# Recognizing a β-strand edge on a universal stress protein

A binder that docks against the edge of a β-sheet has two chemical demands to meet at once. It must offer partners to the exposed backbone amides and carbonyls, and it must fit the side chains around them well enough to repay the cost of displacing water. Here the edge belongs to a universal stress protein from Gudongella, and the binder is a 71-residue miniprotein.

Target sequence: MDRILVPIDGSPTSRKAADMAIDIAKKYGSELIFMTVARRPEIIGTGSSGYGGVYNLDMLTDELQKHQTKILDEFIERLDLTGLKAEKKIAVGTPAEEIADAADELGADLIVIGRRGYSRIKRFFVGSVSQRVISEAHCPVLVVNDDAAE

Starting binder: DEEIEELIEELEELRRKELKQAKEISKFLLSKGIRNFVIYLPKYEVKDENGNLVAEFGKVVFFSDEEEEEQ

This is the structural model for those sequences.
């Protein structure tokens, strides 16, 4: 267990996922990679080639990346990473695809990711991003539930 | 084909490692009183040059509740 990829989306289950990944990393001496994905904005009603009028897509993407970087930095500041090697990764695109691609690129041995908004009756049922990560990943995926209404 | 057989053997070793690690991680988390997780192992398929499926390693799901039912 050398590398653990931990996608962060700002949700309460993201914190539980990070805490669980830290416990595992301390147990096995693993490196942690914390990751966010800025969802690329959808272009509506103008045709994809019409970028030059009102909005610059590169500026919008850059602002999204800055926002995600701030979220990730603030998230990591609250964690106790003493004795651990941790890295950051920020991507722009479709969250599940970017997460699975990052796991392959970085050689992650485990993805630890939070579940969003589903009942215990369907305990393996996870949010759309997590479902796709489970389907697309080529390494084990640990999905963290939020047991409390927190 | 020897290349396909080598891949199958590599995936068998990978699956054994994944199973062992999933069990160890699950036991570790349960020992700390952490029960709010599920571990999924990926599906692997091996196809020959004609696209025929020659080996498959199915998706495996580890539920925290099911592992505690033994003790």
């Amino acid at each position: 267990m050398d590398r653990i990829l931990v996608p962060i989306d700002g949700s309460p289950t993201s914190r539980k996922a990070a805490d669980m990944a830290i416990d595992i990393a301390k147990k096995y001496g693993s490196e942690l990679i914390f990751m966010t994905v800025a969802r690329r904005p959808e272009i509506i009603g103008t045709g994809s080639s019409g970028y030059g009028g009102v909005y610059n897509l590169d500026m919008l993407t850059d602002e999204l990346q800055k926002h995600q970087t701030k979220i990730l930095d603030e998230f990591i500041e609250r964690l106790d990473l003493t004795g651990l090697k941790a890295e950051k990764k920020i991507a722009v695109g479709t969250p599940a695809e970017e997460i699975a691609d990052a796991a392959d690129e970085l050689g992650a041995d485990l993805i630890v990711i939070g579940r969003r908004g589903y009942s215990r009756i369907k305990r393996f049922f996870v949010g759309s991003v997590s479902q796709r990560v489970i389907s697309e990943a080529h390494c084990p995926v640990l999905v963290v539930n939020d047991d409390a209404a927190e | 084909d020897e290349e396909i057989e080598e891949l199958i053997e590599e995936l068998e070793e990978l699956r054994r490692k994944e199973l062992k690690q999933a069990k160890e991680i699950s036991k570790f988390l349960l020992s700390k009183g952490i029960r709010n997780f599920v571990i999924y192992l990926p599906k692997y398929e091996v196809k020959d040059e004609n696209g025929n499926l020659v080996a498959e390693f199915g998706k495996v799901v580890f539920f925290s509740d099911e592992e505690e039912e033994e003790q």

At the outset, the binder's first strand pairs with the target strand running from Val141 to Val144. The binder's first helix lies against a target helix bearing Met20, Asp23, Ile24, Lys27 and Tyr28, while the target's His138–Pro140 loop borders one end of the site.

All structures and binding effects described here are calculated, and none has been measured. Each design is made from, and compared with, the best sequence so far, called the template. Mutations always refer to the binder.

## 1. L29A/K59E

This pair of mutations is predicted to be severely damaging. In the template, Leu29 extends from the binder helix onto the target's Met20 and Ile24. Alanine only grazes Met20, and the binder's Ile25 also loses its hold on the target's Ile24 and Tyr28, although Phe28 picks up Ile24. Glu59, on the binder's fourth strand, brushes the target's Ile134, where lysine had no lasting contact. Thinner hydrophobic packing is a plausible cause, but the charge reversal may contribute. The template is unchanged.

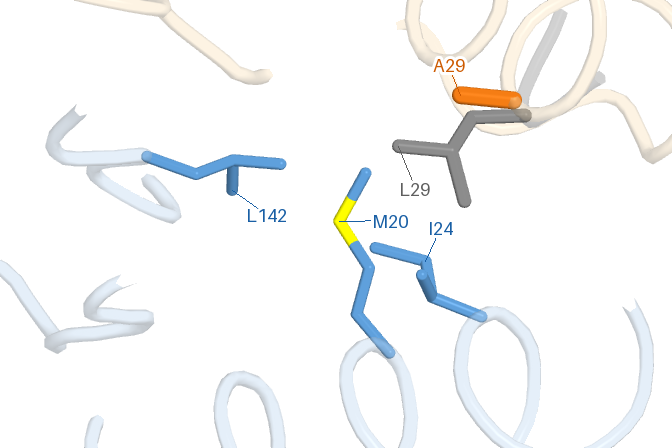
L29A is shown near the target's Met20, Ile24 and Leu142, with the old side chain in gray, the new one in orange and target residues in blue. Each close-up shows one of several predicted models, with close polar atoms joined by dashes; some don't hold up in repeat predictions, and the text doesn't count them.

## 2. E24A/L29I/K32A/Y44L

By the model, this design is much less likely to bind. Isoleucine at helix position 29 keeps the target's Met20 but trades Ile24 for Leu142, and the binder's Ile25 slips off Ile24 too. Ala32 cannot reach the target's Asp23 as lysine did. On the second strand, Leu44 lacks the hydrogen bond that tyrosine made to the backbone of the target's His138, while Ala24, like glutamate, merely skims Tyr28. With several contacts lost together, no single mutation can be blamed, and none is kept.

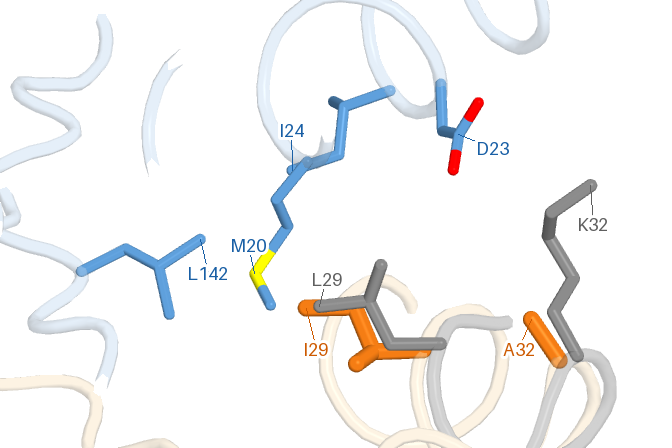
L29I and K32A are shown with the target's Met20, Asp23, Ile24 and Leu142.

## 3. F37D/L41I

These mutations, both in the pairing strand, are expected to hurt badly. Phe37 normally covers the target's Met20 and Leu142. Aspartate turns instead to Val144 and hydrogen-bonds to the backbone of Asn145, while the binder's Asn36 loses its main-chain bond to that residue. Ile41 meets the target's Pro140 just as leucine did. The likelier culprit is the carboxylate, which is costly to strip of water and a poor replacement for a ring on a nonpolar surface. The starting sequence remains the template.

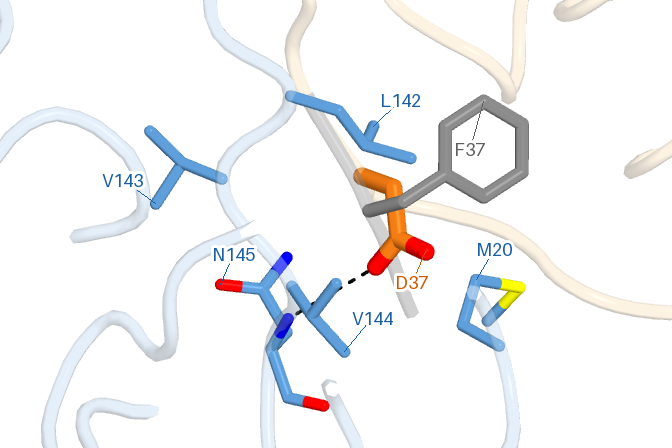
F37D is shown beside the target's Met20 and Leu142 through Asn145.

## 4. F28W/K32R/K59R/E66G

This combination is predicted to strengthen binding. On the helix, Phe28 rested against the target's Asp23 and Lys27. Tryptophan keeps Lys27 and, having an indole NH to donate, adds a hydrogen bond to the backbone of Asp23. Arg32 forms a salt bridge with that aspartate, where lysine only lay alongside it.

Arg59 reaches the target's Ile134, both packing against it and hydrogen-bonding to its backbone. Position 66, on the fifth strand, stays clear of the target. The gain may come from adding polar links while preserving the packing, though it cannot be assigned to one mutation. All four pass into the new template.

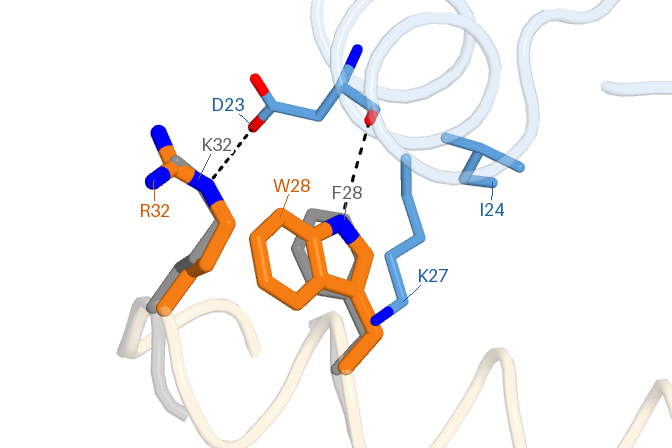
F28W and K32R are shown with the target's Asp23, Ile24 and Lys27.

## 5. E18Q/R32K/Y40F/E69I

The model finds this design about as likely to bind as the template. Gln18, on the helix, touches the target's Pro140 as glutamate did, and lysine now maintains the salt bridge to Asp23. In the pairing strand, Phe40 reproduces tyrosine's contacts with the target's Ile134 and Val143 and its backbone bond to Val141, suggesting that the hydroxyl is dispensable. Position 69 remains outside the interface. Elsewhere, the binder's Glu24 gains a hydrogen bond to the target's Tyr28, and Leu29 lets go of Ile24. The mutations are not adopted.

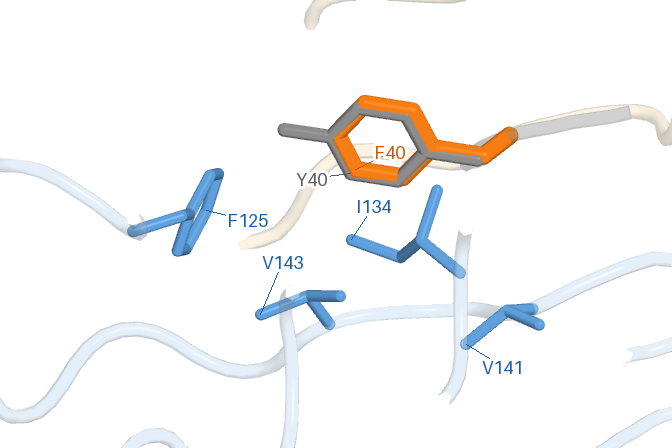
Y40F is shown among the target's Phe125, Ile134, Val141 and Val143.

## 6. E18S/Q21A/R32Q/L41A

All four mutations together are predicted to be tolerated, with no clear gain. Ser18 still meets the target's Pro140, and Ala21, like glutamine, is only in glancing contact with Met1. Ala41 largely withdraws from Pro140, but the binder's Ala22 moves onto that ring and Ile25 gains the target's Leu110, which may compensate.

Gln32 gives up the salt bridge, and Trp28 exchanges its hydrogen bond to the target's Asp23 for simple packing. Neither polar link therefore appears essential. The template stays as it is.

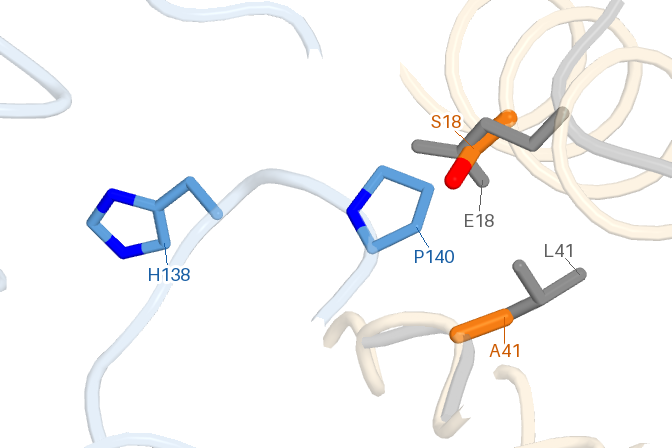
E18S and L41A are shown near the target's His138 and Pro140.

## 7. E24V/F37Y

Predicted binding is essentially unchanged. Tyr37 covers the target's Met20 and Leu142 as phenylalanine did. Set beside the aspartate of design 3, this suggests that the position accepts a polar group as long as the aromatic ring remains. Val24 sits at the rim, only skirting the target's Lys27 and Tyr28. Neither mutation is carried forward.

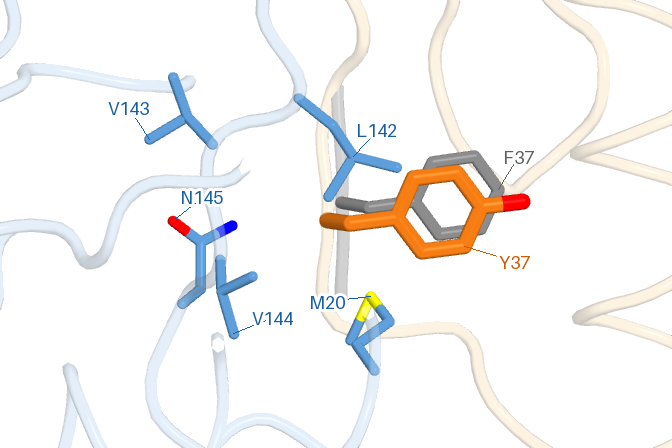
F37Y is shown beside the target's Met20 and Leu142 through Asn145.

## 8. I25P/R32F

Here the mutations are predicted to diminish binding sharply. Ile25 spans the target's Ile24 and Tyr28, whereas proline retains only Tyr28. Proline also lacks the amide hydrogen that a helix needs, so it may distort this part of the binder. Phe32 finds no stable partner in place of the salt bridge, Trp28 loses its hydrogen bond, and the binder's Pro42 leaves the target's Pro140. Because design 6 absorbs the loss of the same polar links, suspicion falls mainly on the new proline. The design is set aside.

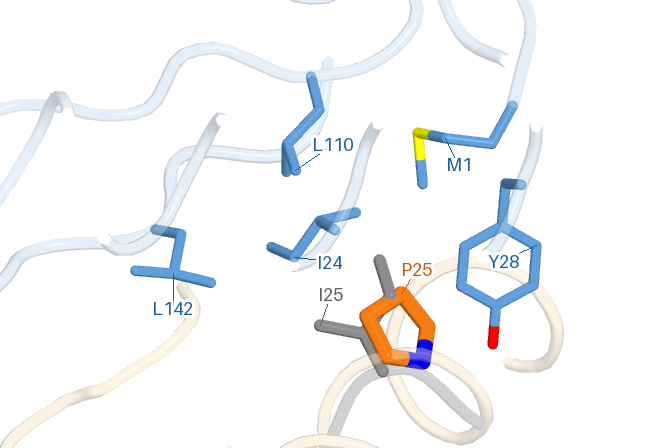
I25P is shown with the target's Met1, Ile24, Tyr28, Leu110 and Leu142.

## 9. I25P/F37S

A large loss of binding is predicted for this pair. The model cannot settle on a reliable complex, so there are no new contacts to examine. In the template, Ile25 covers the target's Ile24 and Tyr28, and Phe37 covers Met20 and Leu142. Proline and the small, polar serine would presumably weaken both patches at once. The template is retained.

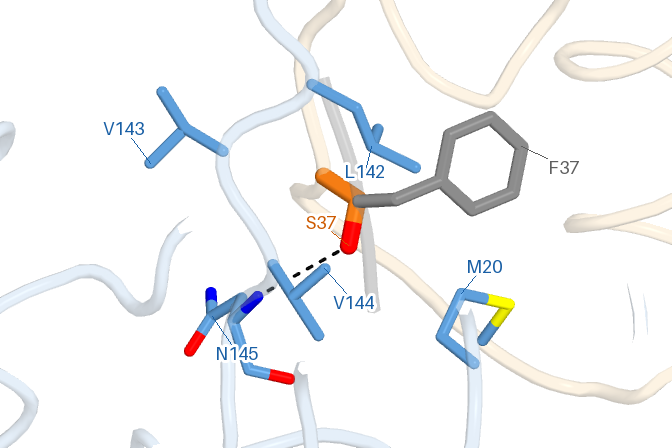
F37S is shown with the target's Met20 and Leu142 through Asn145.

## 10. I34A/Y40A

These two truncations are expected to hurt. Ala34, in the loop before the pairing strand, still touches the target's Met20. Ala40 keeps the backbone bond to Val141 and the contact with Ile134, but no longer reaches Val143. Nearby, the binder's Asn36 loses its side-chain bond to the backbone of the target's Asn145, while Arg35 gains a backbone hydrogen bond with the target's Lys16. Since phenylalanine serves at position 40, the ring's bulk probably matters, although the smaller residue at 34 may share the blame. Both mutations are dropped.

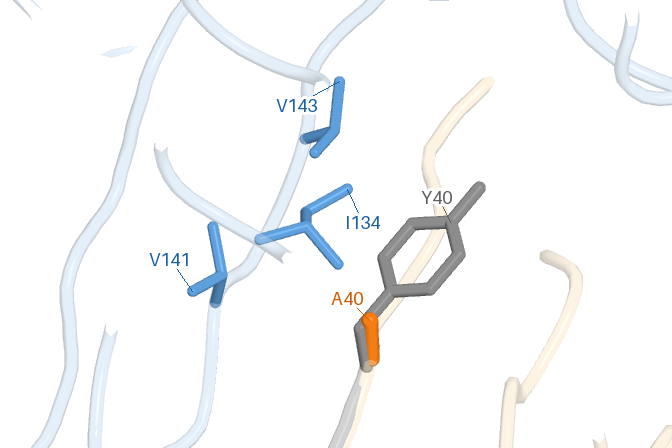
Y40A is shown with the target's Ile134, Val141 and Val143.

## 11. I25V/R32D/V38A/L41F

The model rates this design far less likely to bind. It yields no dependable binding geometry, so any explanation rests on the old contacts. Valine shortens the side chain that lay on the target's Ile24 and Tyr28, and Asp32 would bring a like charge toward Asp23. Alanine favors a β-strand less than the valine that pairs with the target's Val143, and Phe41 may crowd Pro140. These possibilities cannot be separated, and the template stands.

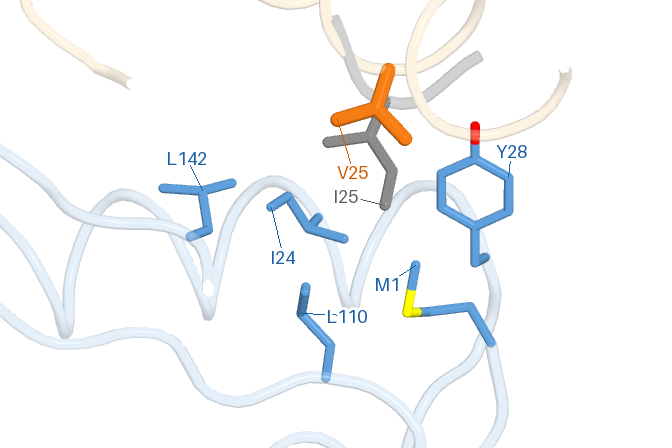
I25V is shown with the target's Met1, Ile24, Tyr28, Leu110 and Leu142.

## 12. E18Q/L41V

This pair is predicted to be advantageous. Both positions face the target's Pro140 and stay in contact with it. Gln18 also hydrogen-bonds to the backbone of His138, and its amide can donate to a carbonyl as a carboxylate cannot. Valine is more compact than leucine and well suited to a strand.

Farther along the helix, Trp28 trades its hydrogen bond for packing on the target's Asp23 and Ile24. Leu29 releases Ile24, and Arg32 loses its salt bridge. E18Q brings neither the new bond nor a gain in design 5, so the benefit may depend on Val41 or on the two together. This design becomes the template.

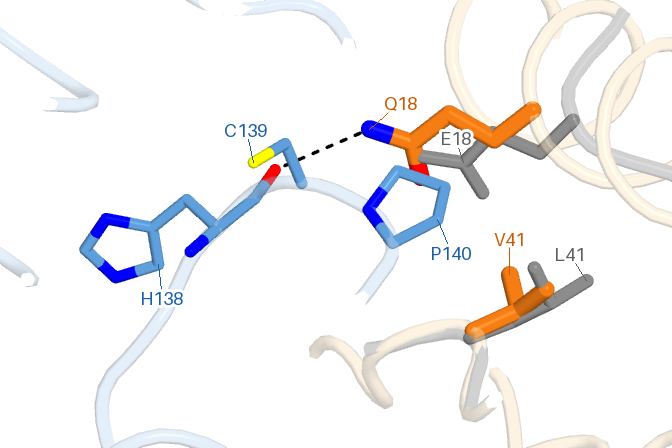
E18Q and L41V are shown against the target's His138, Cys139 and Pro140.

## 13. E24D/V38I

The pair is expected neither to help nor to hurt. Asp24 remains on the fringe of the target's Tyr28. Ile38 preserves valine's main-chain hydrogen bond with the target's Val143, an interaction that another β-branched residue should readily support. The template does not change.

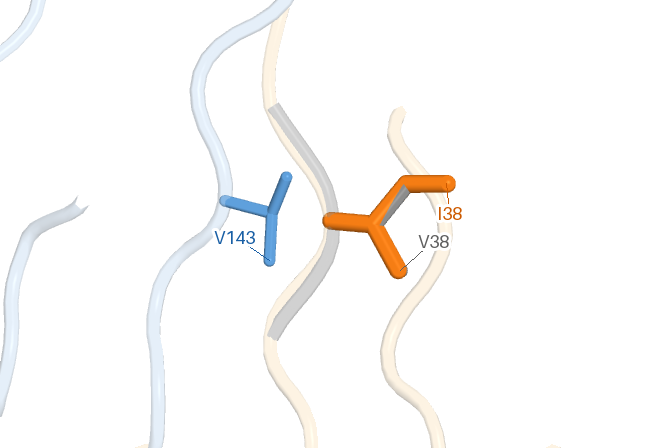
V38I is shown opposite the target's Val143.

## 14. Q18K/E24P/V38I/P42L

These mutations are predicted to weaken binding greatly. No trustworthy complex emerges, leaving only inference. V38I is tolerated in design 13, which points to the other three. Lys18 replaces the amide bonded to the target's His138, and Pro24 puts a helix breaker at an otherwise permissive position. Leu42 removes the rigid loop residue that nestles against the target's His138, Cys139 and Pro140. None is carried forward.

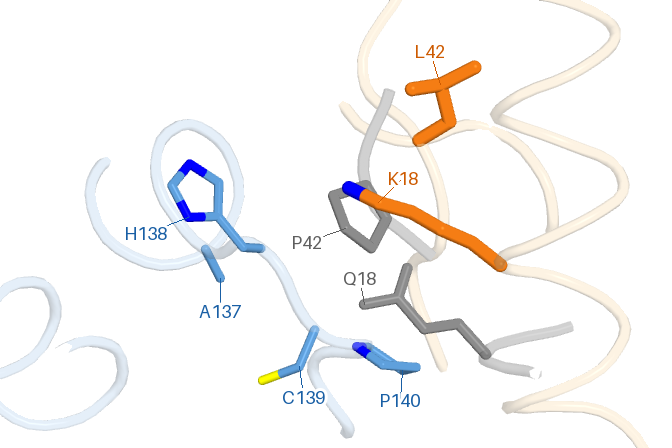
Q18K and P42L are shown beside the target's Ala137 through Pro140.

## 15. R15N/V38T

No appreciable change in binding is predicted. Helix position 15 has no persistent contact with the target as either arginine or asparagine. Thr38, polar but still β-branched, keeps the backbone bond to the target's Val143, which reinforces the view that this position contributes chiefly through its main chain. The template is kept.

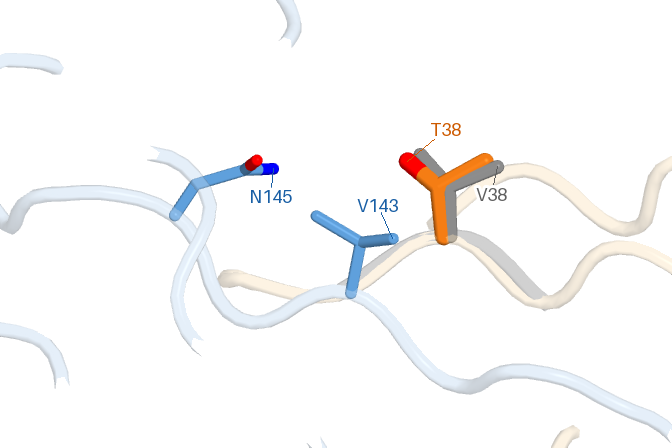
V38T is shown with the target's Val143 and Asn145.

## 16. N36Y/V41I

By the model, this design is less likely to bind. Asn36, just before the pairing strand, hydrogen-bonds to the backbone of the target's Asn145 through both its main chain and its side chain, and it touches Ala148. Tyrosine keeps the main-chain bond and still lies against Asn145, but forfeits the side-chain bond and Ala148. Ile41 continues to meet the target's Pro140. Losing the small amide is a reasonable explanation, although isoleucine's extra bulk cannot be excluded. The mutations are not retained.

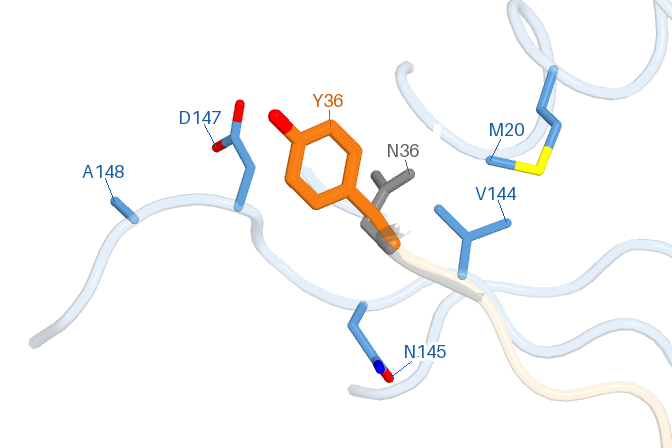
N36Y is shown with the target's Met20, Val144, Asn145, Asp147 and Ala148.

## The resulting binder

The best design overall is design 12, which carries E18Q/F28W/K32R/L41V/K59R/E66G. It is predicted to be far more likely to bind than the starting sequence, and its interface is modelled with confidence.

Final sequence: DEEIEELIEELEELRRKQLKQAKEISKWLLSRGIRNFVIYVPKYEVKDENGNLVAEFGRVVFFSDGEEEEQ

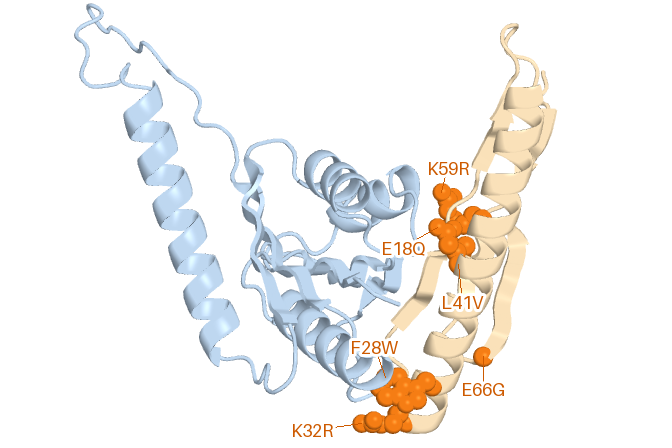
The final complex is shown with the target in pale blue, the binder in pale orange and the side chains that differ from the start as orange spheres.

## What this target asks of a binder

The predictions favor a paired strand flanked by well-fitted nonpolar side chains. The binder's Asn36, Val38 and Tyr40 supply backbone bonds to the target's Asn145, Val143 and Val141. Position 36 appears to prefer a small amide, position 38 accepts valine, isoleucine or threonine, and positions 37 and 40 do best with aromatic rings. Ile39 adds cover for the target's Leu142.

On the binder helix, the favored arrangement keeps Ile25 and Leu29, with Trp28 beside them, over the target's Met20, Ile24, Lys27 and Tyr28. At the target's His138–Pro140 loop, it combines Gln18 and a compact Val41 with Pro42 and Tyr44, while Arg59 rests on the target's Ile134. The salt bridge from position 32 appears optional, and position 24 accepts varied side chains.

Although the mutations are always tested in groups, the predictions argue against proline in the binding helix, small or charged replacements for Phe37, and trimming of the side chains at 25, 29 and 40. They also counsel caution with an acid facing the target's Asp23, a bulky residue at 41, and the loss of Pro42.